# Side-chain replacements in a minibinder against an AlpA family regulator

The starting design is a 91-residue minibinder modelled against an AlpA family transcriptional regulator from Lentibacter algarum, or possibly one domain of it.

Target: MSKITYIALDKVLNRVDGSKSTIYAKMGEGLFPSSIKIGDRRVVWIEHEIDAMTRAYLSCPSQEELKAIVKTLETKRLEVEVSDVR

Starting design: SEEMREGLVKLYKILNYMSGSEADIFVKMLAKESGVELSDFAQKFLKDMAPDDPGDGEGLMPTPEEQEQMFKFYLANEAALEAKKNELINQ

Predicted starting complex, target first:
């Protein structure tokens, strides 16, 4: 059983060096994991996905490598749900 | 849509060159001049893209309807926004 921790924007910004505009722009470019809607306008991020991004940055990845990592992280969201329903 | 996503990305990057007060004044002026409707939240969201705005620490996203408003705003004002960015870069 996987446990998912959600974190708000302030914690995202503390872990990745960037501005709000940079994070939102990267999300639109597929270079950062998409947020999860929890209210009309409120969103959160999945903590382990943000931590995976900070680890990925250590290797100085290309944009294409980052897009692949993000796509993999987002695809695994669906696989966790499927695995839980056996 | 991909066009909306790309337009919004460009808009966010342009606003990152402005101070919060510049962004607030400029967005309000352009919305009035172009006649594009922006909700109060959409206007605040765009102002808060400026790097000197610490925000409230909570993640907020415009609704799909507000994203369409912001995209129409970008399309109507693209030339003015790009000109302002270039002015700020060359200061």
């Amino acid at each position: 059983m996987s446990k998912i921790t959600y974190i708000a924007l302030d914690k995202v910004l503390n872990r990745v060096d960037g501005s709000k505009s940079t994070i939102y722009a990267k999300m639109g470019e597929g270079l950062f994991p998409s947020s999860i809607k929890i209210g009309d306008r409120r969103v959160v991020w999945i903590e382990h996905e943000i931590d995976a991004m900070t680890r990925a940055y250590l290797s100085c990845p290309s944009q294409e490598e980052l897009k692949a990592i993000v796509k993999t992280l987002e695809t695994k969201r669906l696989e966790v749900e499927v695995s839980d329903v056996r | 849509s991909e066009e909306m996503r790309e337009g919004l990305v460009k808009l966010y990057k342009i606003l990152n060159y402005m101070s919060g007060s510049e962004a607030d004044i400029f967005v309000k002026m352009l919305a009035k001049e172009s006649g594009v409707e922006l909700s109060d939240f959409a206007q605040k969201f765009l102002k808060d893209m400026a790097p000197d705005d610490p925000g409230d620490g909570e993640g907020l996203m415009p609704t799909p309807e507000e994203q369409e408003q912001m995209f129409k705003f970008y399309l109507a004002n693209e030339a003015a926004l790009e000109a302002k960015k270039n002015e700020l870069i060359n200061q």

The binder's helix 1 lies along the target's helical surface from S21 to E29, and helix 3 meets target K20, S21, Y24 and R41. A binder loop adds backbone hydrogen bonds from G57 to target D10, G59 to V43, L60 to Y24 and M61 to R41. Helix 4 supplies E66, which forms a salt bridge with that same R41.

All structures and outcomes here are computed, not measured. Every replacement is in the binder, and each design is built from and compared with the template, meaning the best design so far.

## Y12F/F41L

Against the target, the Y12F/F41L form is predicted to perform far worse than the template. In the template, Y12 in helix 1 rests against target Y24, and F41 in helix 3 against target R41. The variant cannot be placed reliably, so the cause could be the missing hydroxyl, the missing ring or both.

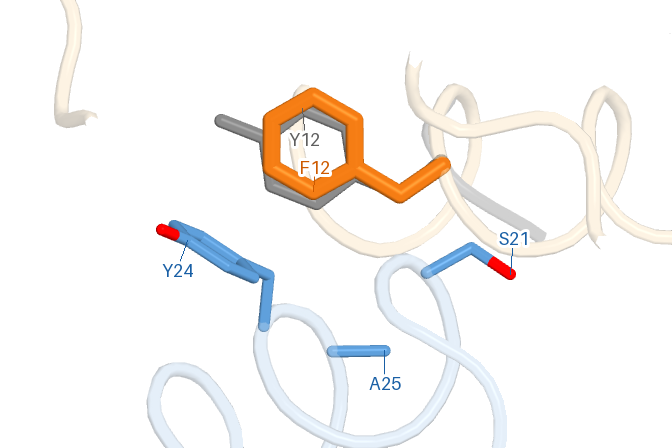
Y12F near target S21, Y24 and A25, with the old side chain gray, the new one orange and target residues blue. Here and below, any dashes link polar atoms that lie close in one sampled model; a bond that most other predictions lack is treated as absent in the text.

## F41R/M61Q

F41R/M61Q is computed to be strongly affinity-reducing. No dependable pose emerges. An arginine at binder position 41 could repel target R41, while glutamine makes the loop side chain that touched target Y24 and V43 more polar. Their effects cannot be separated here.

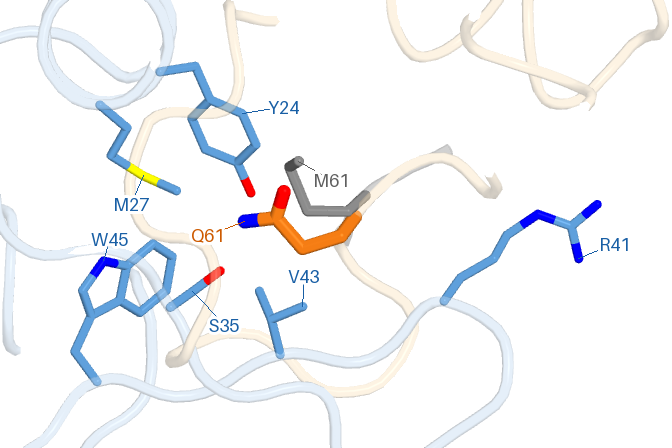
M61Q laid onto the earlier design's pose, near target Y24, M27, S35, R41, V43 and W45.

## E58W

The E58W variant is expected to keep its affinity. This loop position trades a salt bridge with target R42 for packing against it, and binder R5 gains a hydrogen bond to the target's G28 backbone. An aromatic ring can sit favorably against arginine, which may offset the lost charge pair. The template keeps E58.

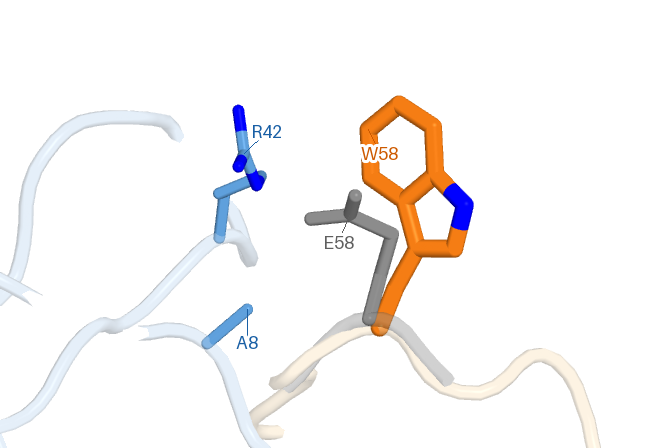
E58W beside target A8 and R42.

## V9A

Compared with the template, the binder carrying V9A shows a predicted gain in affinity. Valine in helix 1 touches target A25, G28 and E29, whereas alanine reaches only A25 and E29. Perhaps the smaller side chain lets the helices sit together more comfortably, and alanine also favors helix formation. V9A joins the template.

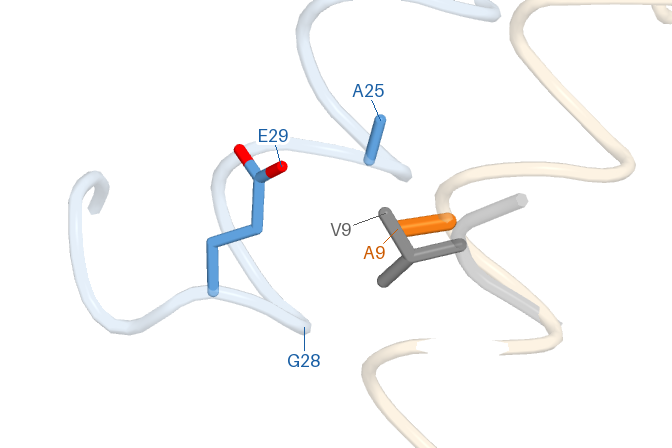
V9A facing target A25, G28 and E29.

## K13Y/G57N

With K13Y/G57N, modelled binding is about unchanged. In helix 1, tyrosine gives up lysine's salt bridge to target E29 but hydrogen-bonds to it, keeps the A25 contact and reaches T22. In the loop, N57 preserves the backbone bond to target D10. Both positions appear to have some latitude, though neither replacement is kept.

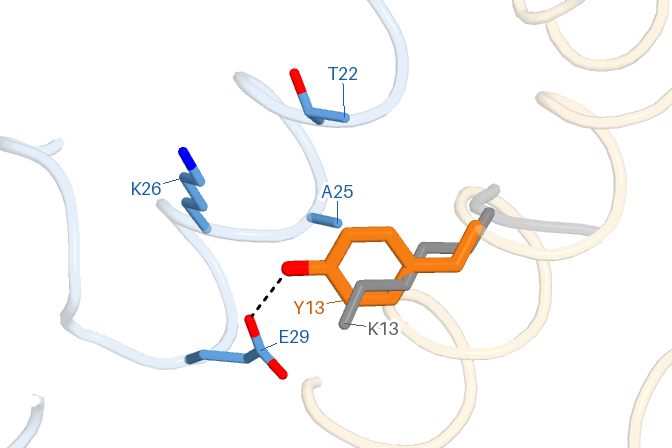
K13Y among target T22, A25, K26 and E29.

## R5Q/L60K

The R5Q/L60K form performs far worse than the template in the prediction. Q5 in helix 1 only grazes target G28, where arginine sat against it. In the loop, leucine nestled against target R41 and R42 and made a backbone bond to Y24, but lysine hardly engages any of them. Repulsion from the arginines is plausible, although R5Q may contribute.

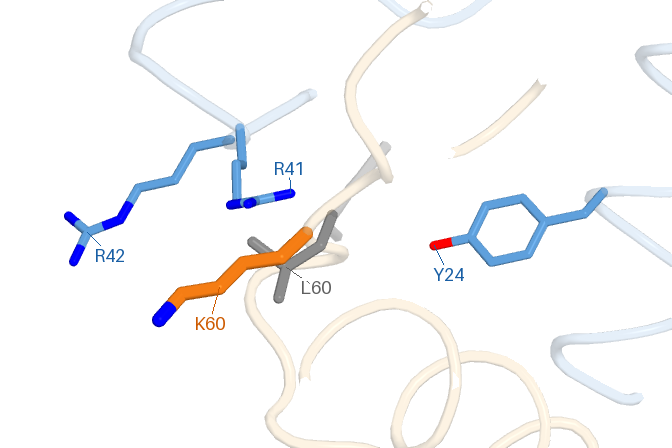
L60K beside target Y24, R41 and R42.

## E66W

E66W rates as strongly affinity-reducing in the model. It removes helix 4's salt bridge to target R41, and the binder's position becomes uncertain. Either the lost charge or the added bulk could be responsible. Tryptophan passes beside target R42, but evidently does not suit this spot beside R41.

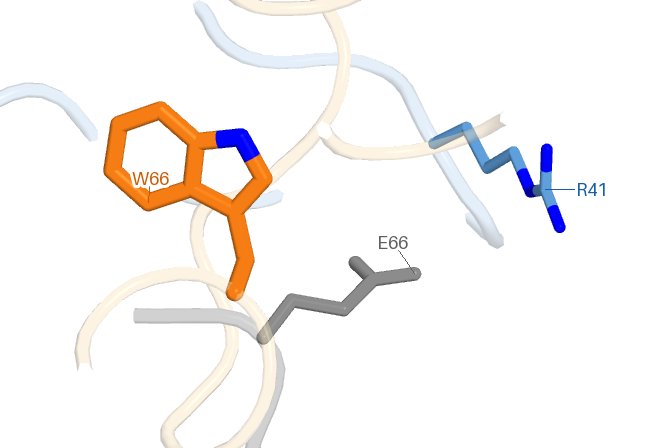
E66W next to target R41.

## E6L/D48E

The E6L/D48E variant gains predicted affinity. E6 in helix 1 had no stable contact, while leucine leans against target E29 and removes a negative charge near it. In helix 3, D48 only brushed target K20, and the longer glutamate forms a salt bridge with it. Either could help, and both enter the template.

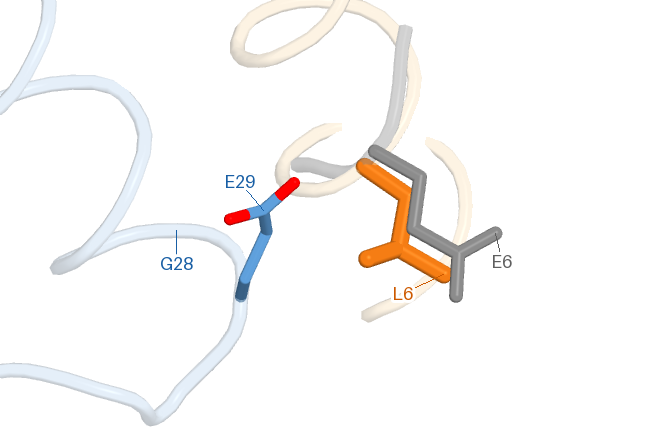
E6L near target G28 and E29.

## F41V/G59L

The binder carrying F41V/G59L shows a large computed loss of affinity. V41 still touches target R41, but the loop comes loose. The backbone bonds from binder positions 57, 59 and 60 disappear, as does L60's contact with target R42. That pattern suggests leucine does not fit where glycine did, though F41V may share the blame.

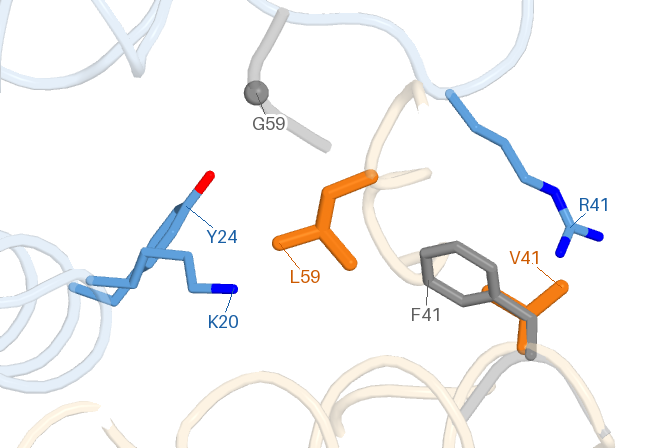
G59L and F41V near target K20, Y24 and R41, with the old binder laid onto the new pose.

## A9M

With A9M, predicted binding deteriorates sharply. Methionine touches target A25 and E29 just as alanine does, but binder L6 loses E29, and the loop loses its backbone bonds to target V43 and Y24. A long side chain here probably shifts the whole binder, with consequences well beyond helix 1.

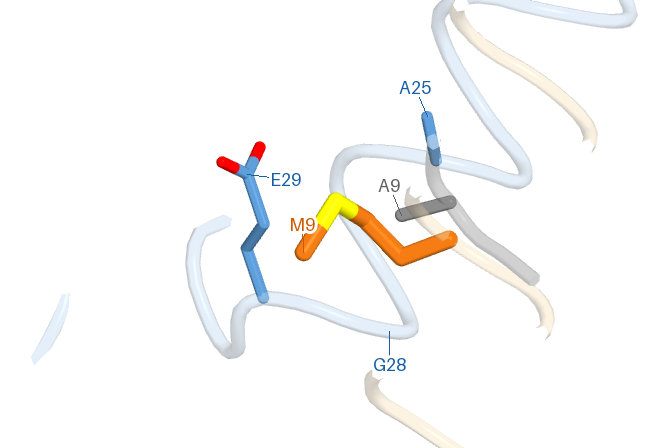
A9M facing target A25, G28 and E29.

## N16D/D53S

The N16D/D53S form is predicted to perform better than the template. In helix 1, aspartate touches and hydrogen-bonds to target S21 just as asparagine did. In the loop, D53 only skimmed target K20, and serine has no lasting contact. The contacts do not explain the gain. Both replacements are carried forward.

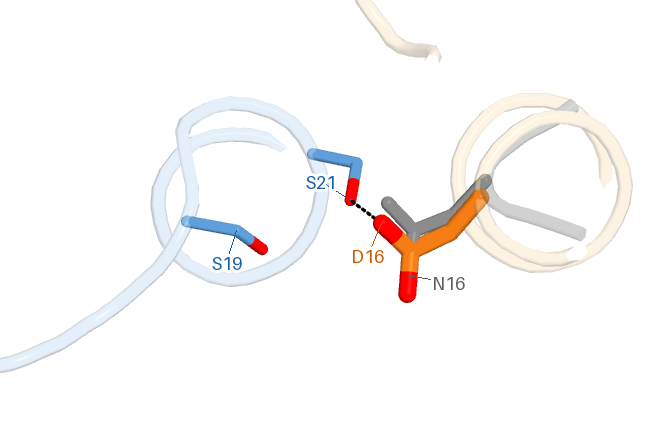
N16D beside target S19 and S21.

## G59Y

G59Y is modelled as strongly affinity-reducing. Tyrosine finds contacts with target L9 and D10, but the backbone bonds to target V43, D10 and Y24 are lost, along with binder Y12's contact with A25. This replacement stands alone, so it strengthens the inference that the loop needs glycine's small size or flexibility to lie against the target.

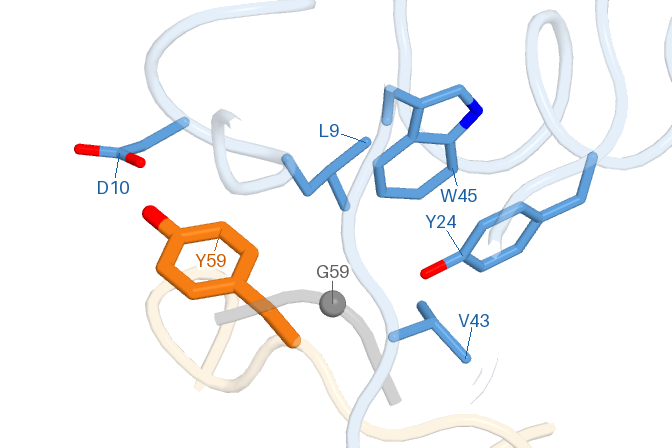
G59Y among target L9, D10, Y24, V43 and W45.

## M61N

The M61N variant keeps roughly the same predicted affinity. Asparagine retains the loop's contact with target Y24 and its backbone bond to R41, touches V43, and adds hydrogen bonds to Y24 and S35. Meanwhile, binder L60 loses its backbone bond to Y24. The gains and loss may balance, showing how a polar residue can fit here. M61 stays.

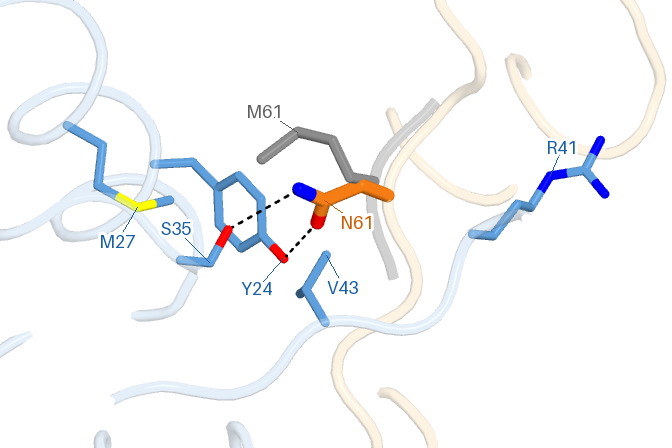
M61N among target Y24, M27, S35, R41 and V43.

## P54Q

The binder carrying P54Q shows essentially no change in computed affinity. Proline in the loop scarcely reaches target K20, while glutamine lies against it and hydrogen-bonds to its backbone. The new contact may be offset by losing proline's rigidity. The template keeps P54.

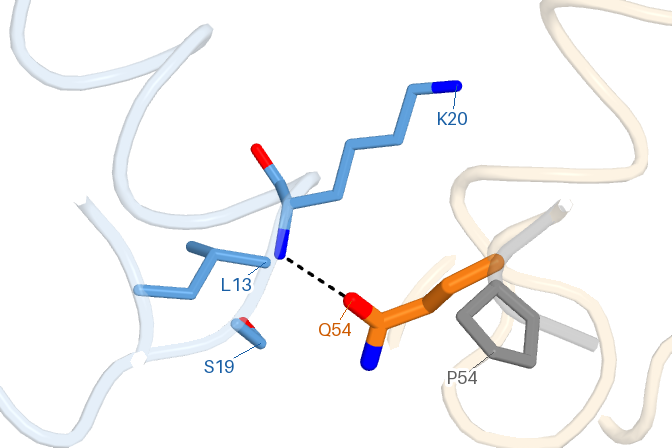
P54Q near target L13, S19 and K20.

## D16N

With D16N, predicted binding holds about steady. Restoring asparagine preserves both the packing and the hydrogen bond with target S21, so charge seems unimportant here. This points toward D53S as the source of the earlier gain, although that replacement is not tested alone. D16 remains in the template.

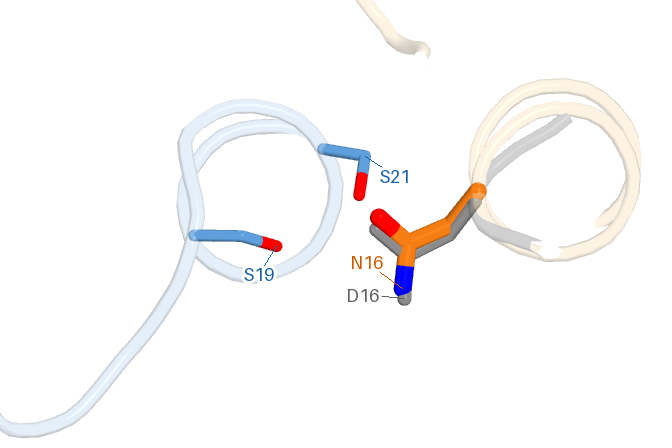
D16N beside target S19 and S21.

## A9R

The A9R form is expected to perform far worse than the template. Arginine might look like a partner for target E29, but the variant has no trustworthy pose. Alanine beats valine here, and both methionine and arginine fall far below alanine, which suggests that space against target A25 and E29 matters more than charge.

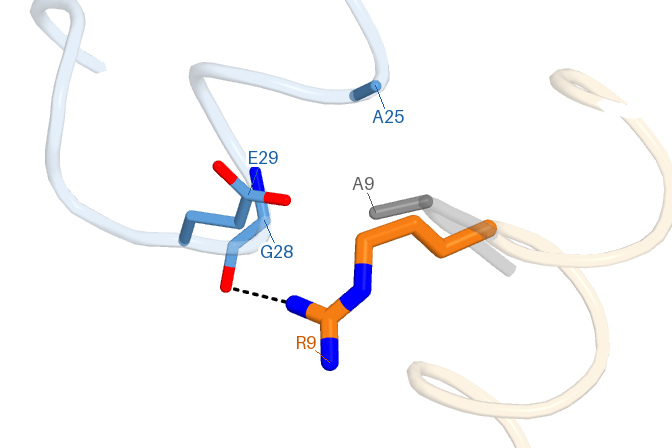
A9R facing target A25, G28 and E29.

## L6E/P54E

L6E/P54E is predicted to be affinity-reducing. Returning to glutamate at position 6 removes the contact with target E29, E54 finds no regular partner despite nearby target K20, and binder L60 loses touch with target R42. This fits a useful role for L6, but P54E could also account for the decline.

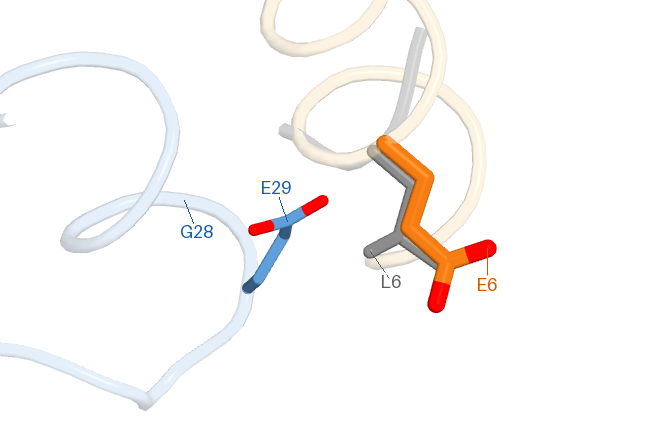
L6E near target G28 and E29.

## R5Q/F41Q

The R5Q/F41Q variant loses affinity in the model. The glutamines still touch target G28 and R41, respectively, so the contacts offer no clear explanation. The drop is milder than with R5Q/L60K, hinting that L60K did much of that damage, though the templates differ.

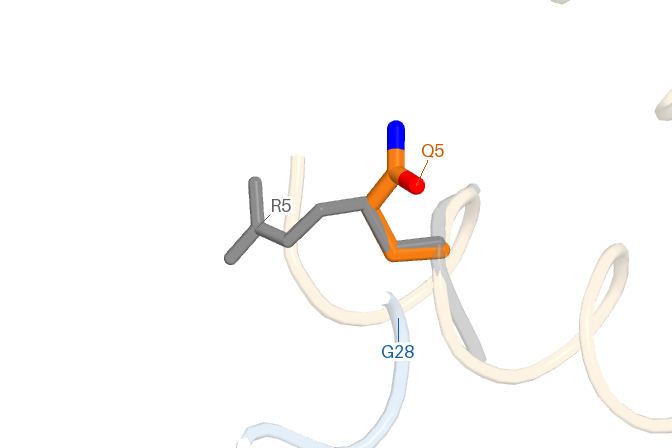
R5Q next to target G28.

## E66S

With E66S, computed binding deteriorates greatly. Serine cannot sustain the salt bridge to target R41. Binder L60 also loses R41, G59 loses its backbone bond to target V43, and E48 loses its salt bridge to target K20. Since both small serine and bulky tryptophan fare badly, the missing charge pair is the likeliest common cause.

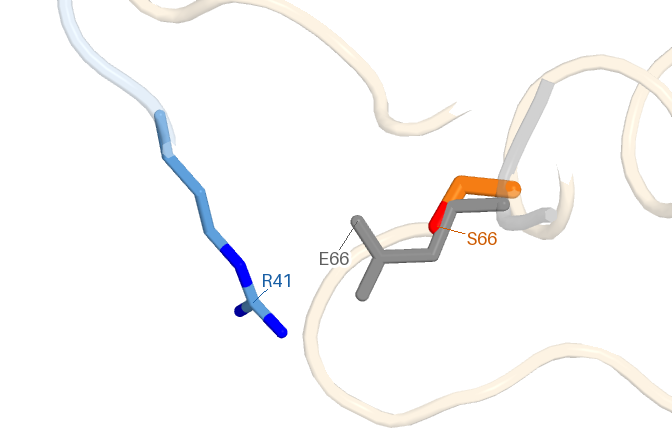
E66S next to target R41.

## The best design and what the target wants

The best design is the template carrying E6L/V9A/N16D/D48E/D53S. It has a confidently modelled interface and is predicted to bind far better than the starting design.

Final design: SEEMRLGLAKLYKILDYMSGSEADIFVKMLAKESGVELSDFAQKFLKEMAPDSPGDGEGLMPTPEEQEQMFKFYLANEAALEAKKNELINQ

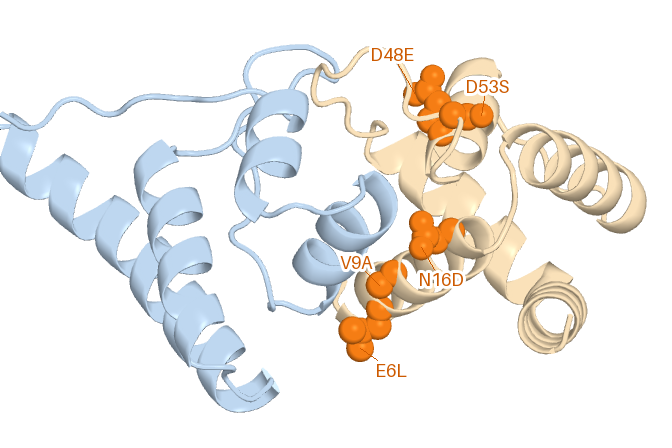
The final complex, with the target pale blue, the binder pale orange and side chains that differ from the start as orange spheres.

The predictions most clearly favor three features, each supported by single replacements: a small alanine at binder position 9 against target A25 and E29, glycine at 59 so the loop backbone can meet target V43, and glutamate at 66 to pair with target R41.

They also favor leucine at 6 against target E29, a glutamate at 48 long enough to reach target K20, and leucine at 60 beside target R41 and R42, although this evidence comes from paired replacements. Binder Y12 and F41 are worth keeping on the same weaker footing, as is S53, whose apparent benefit is unexplained.

There is more freedom elsewhere. Position 16 takes aspartate or asparagine against target S21, and K13Y/G57N, P54Q, E58W and M61N are all about neutral, so extra contacts need not raise predicted affinity. The predictions argue against bulk at 9 or 59, against losing the acid at 66 and, more tentatively, against positive charge at binder positions 41 and 60, next to the target's arginines.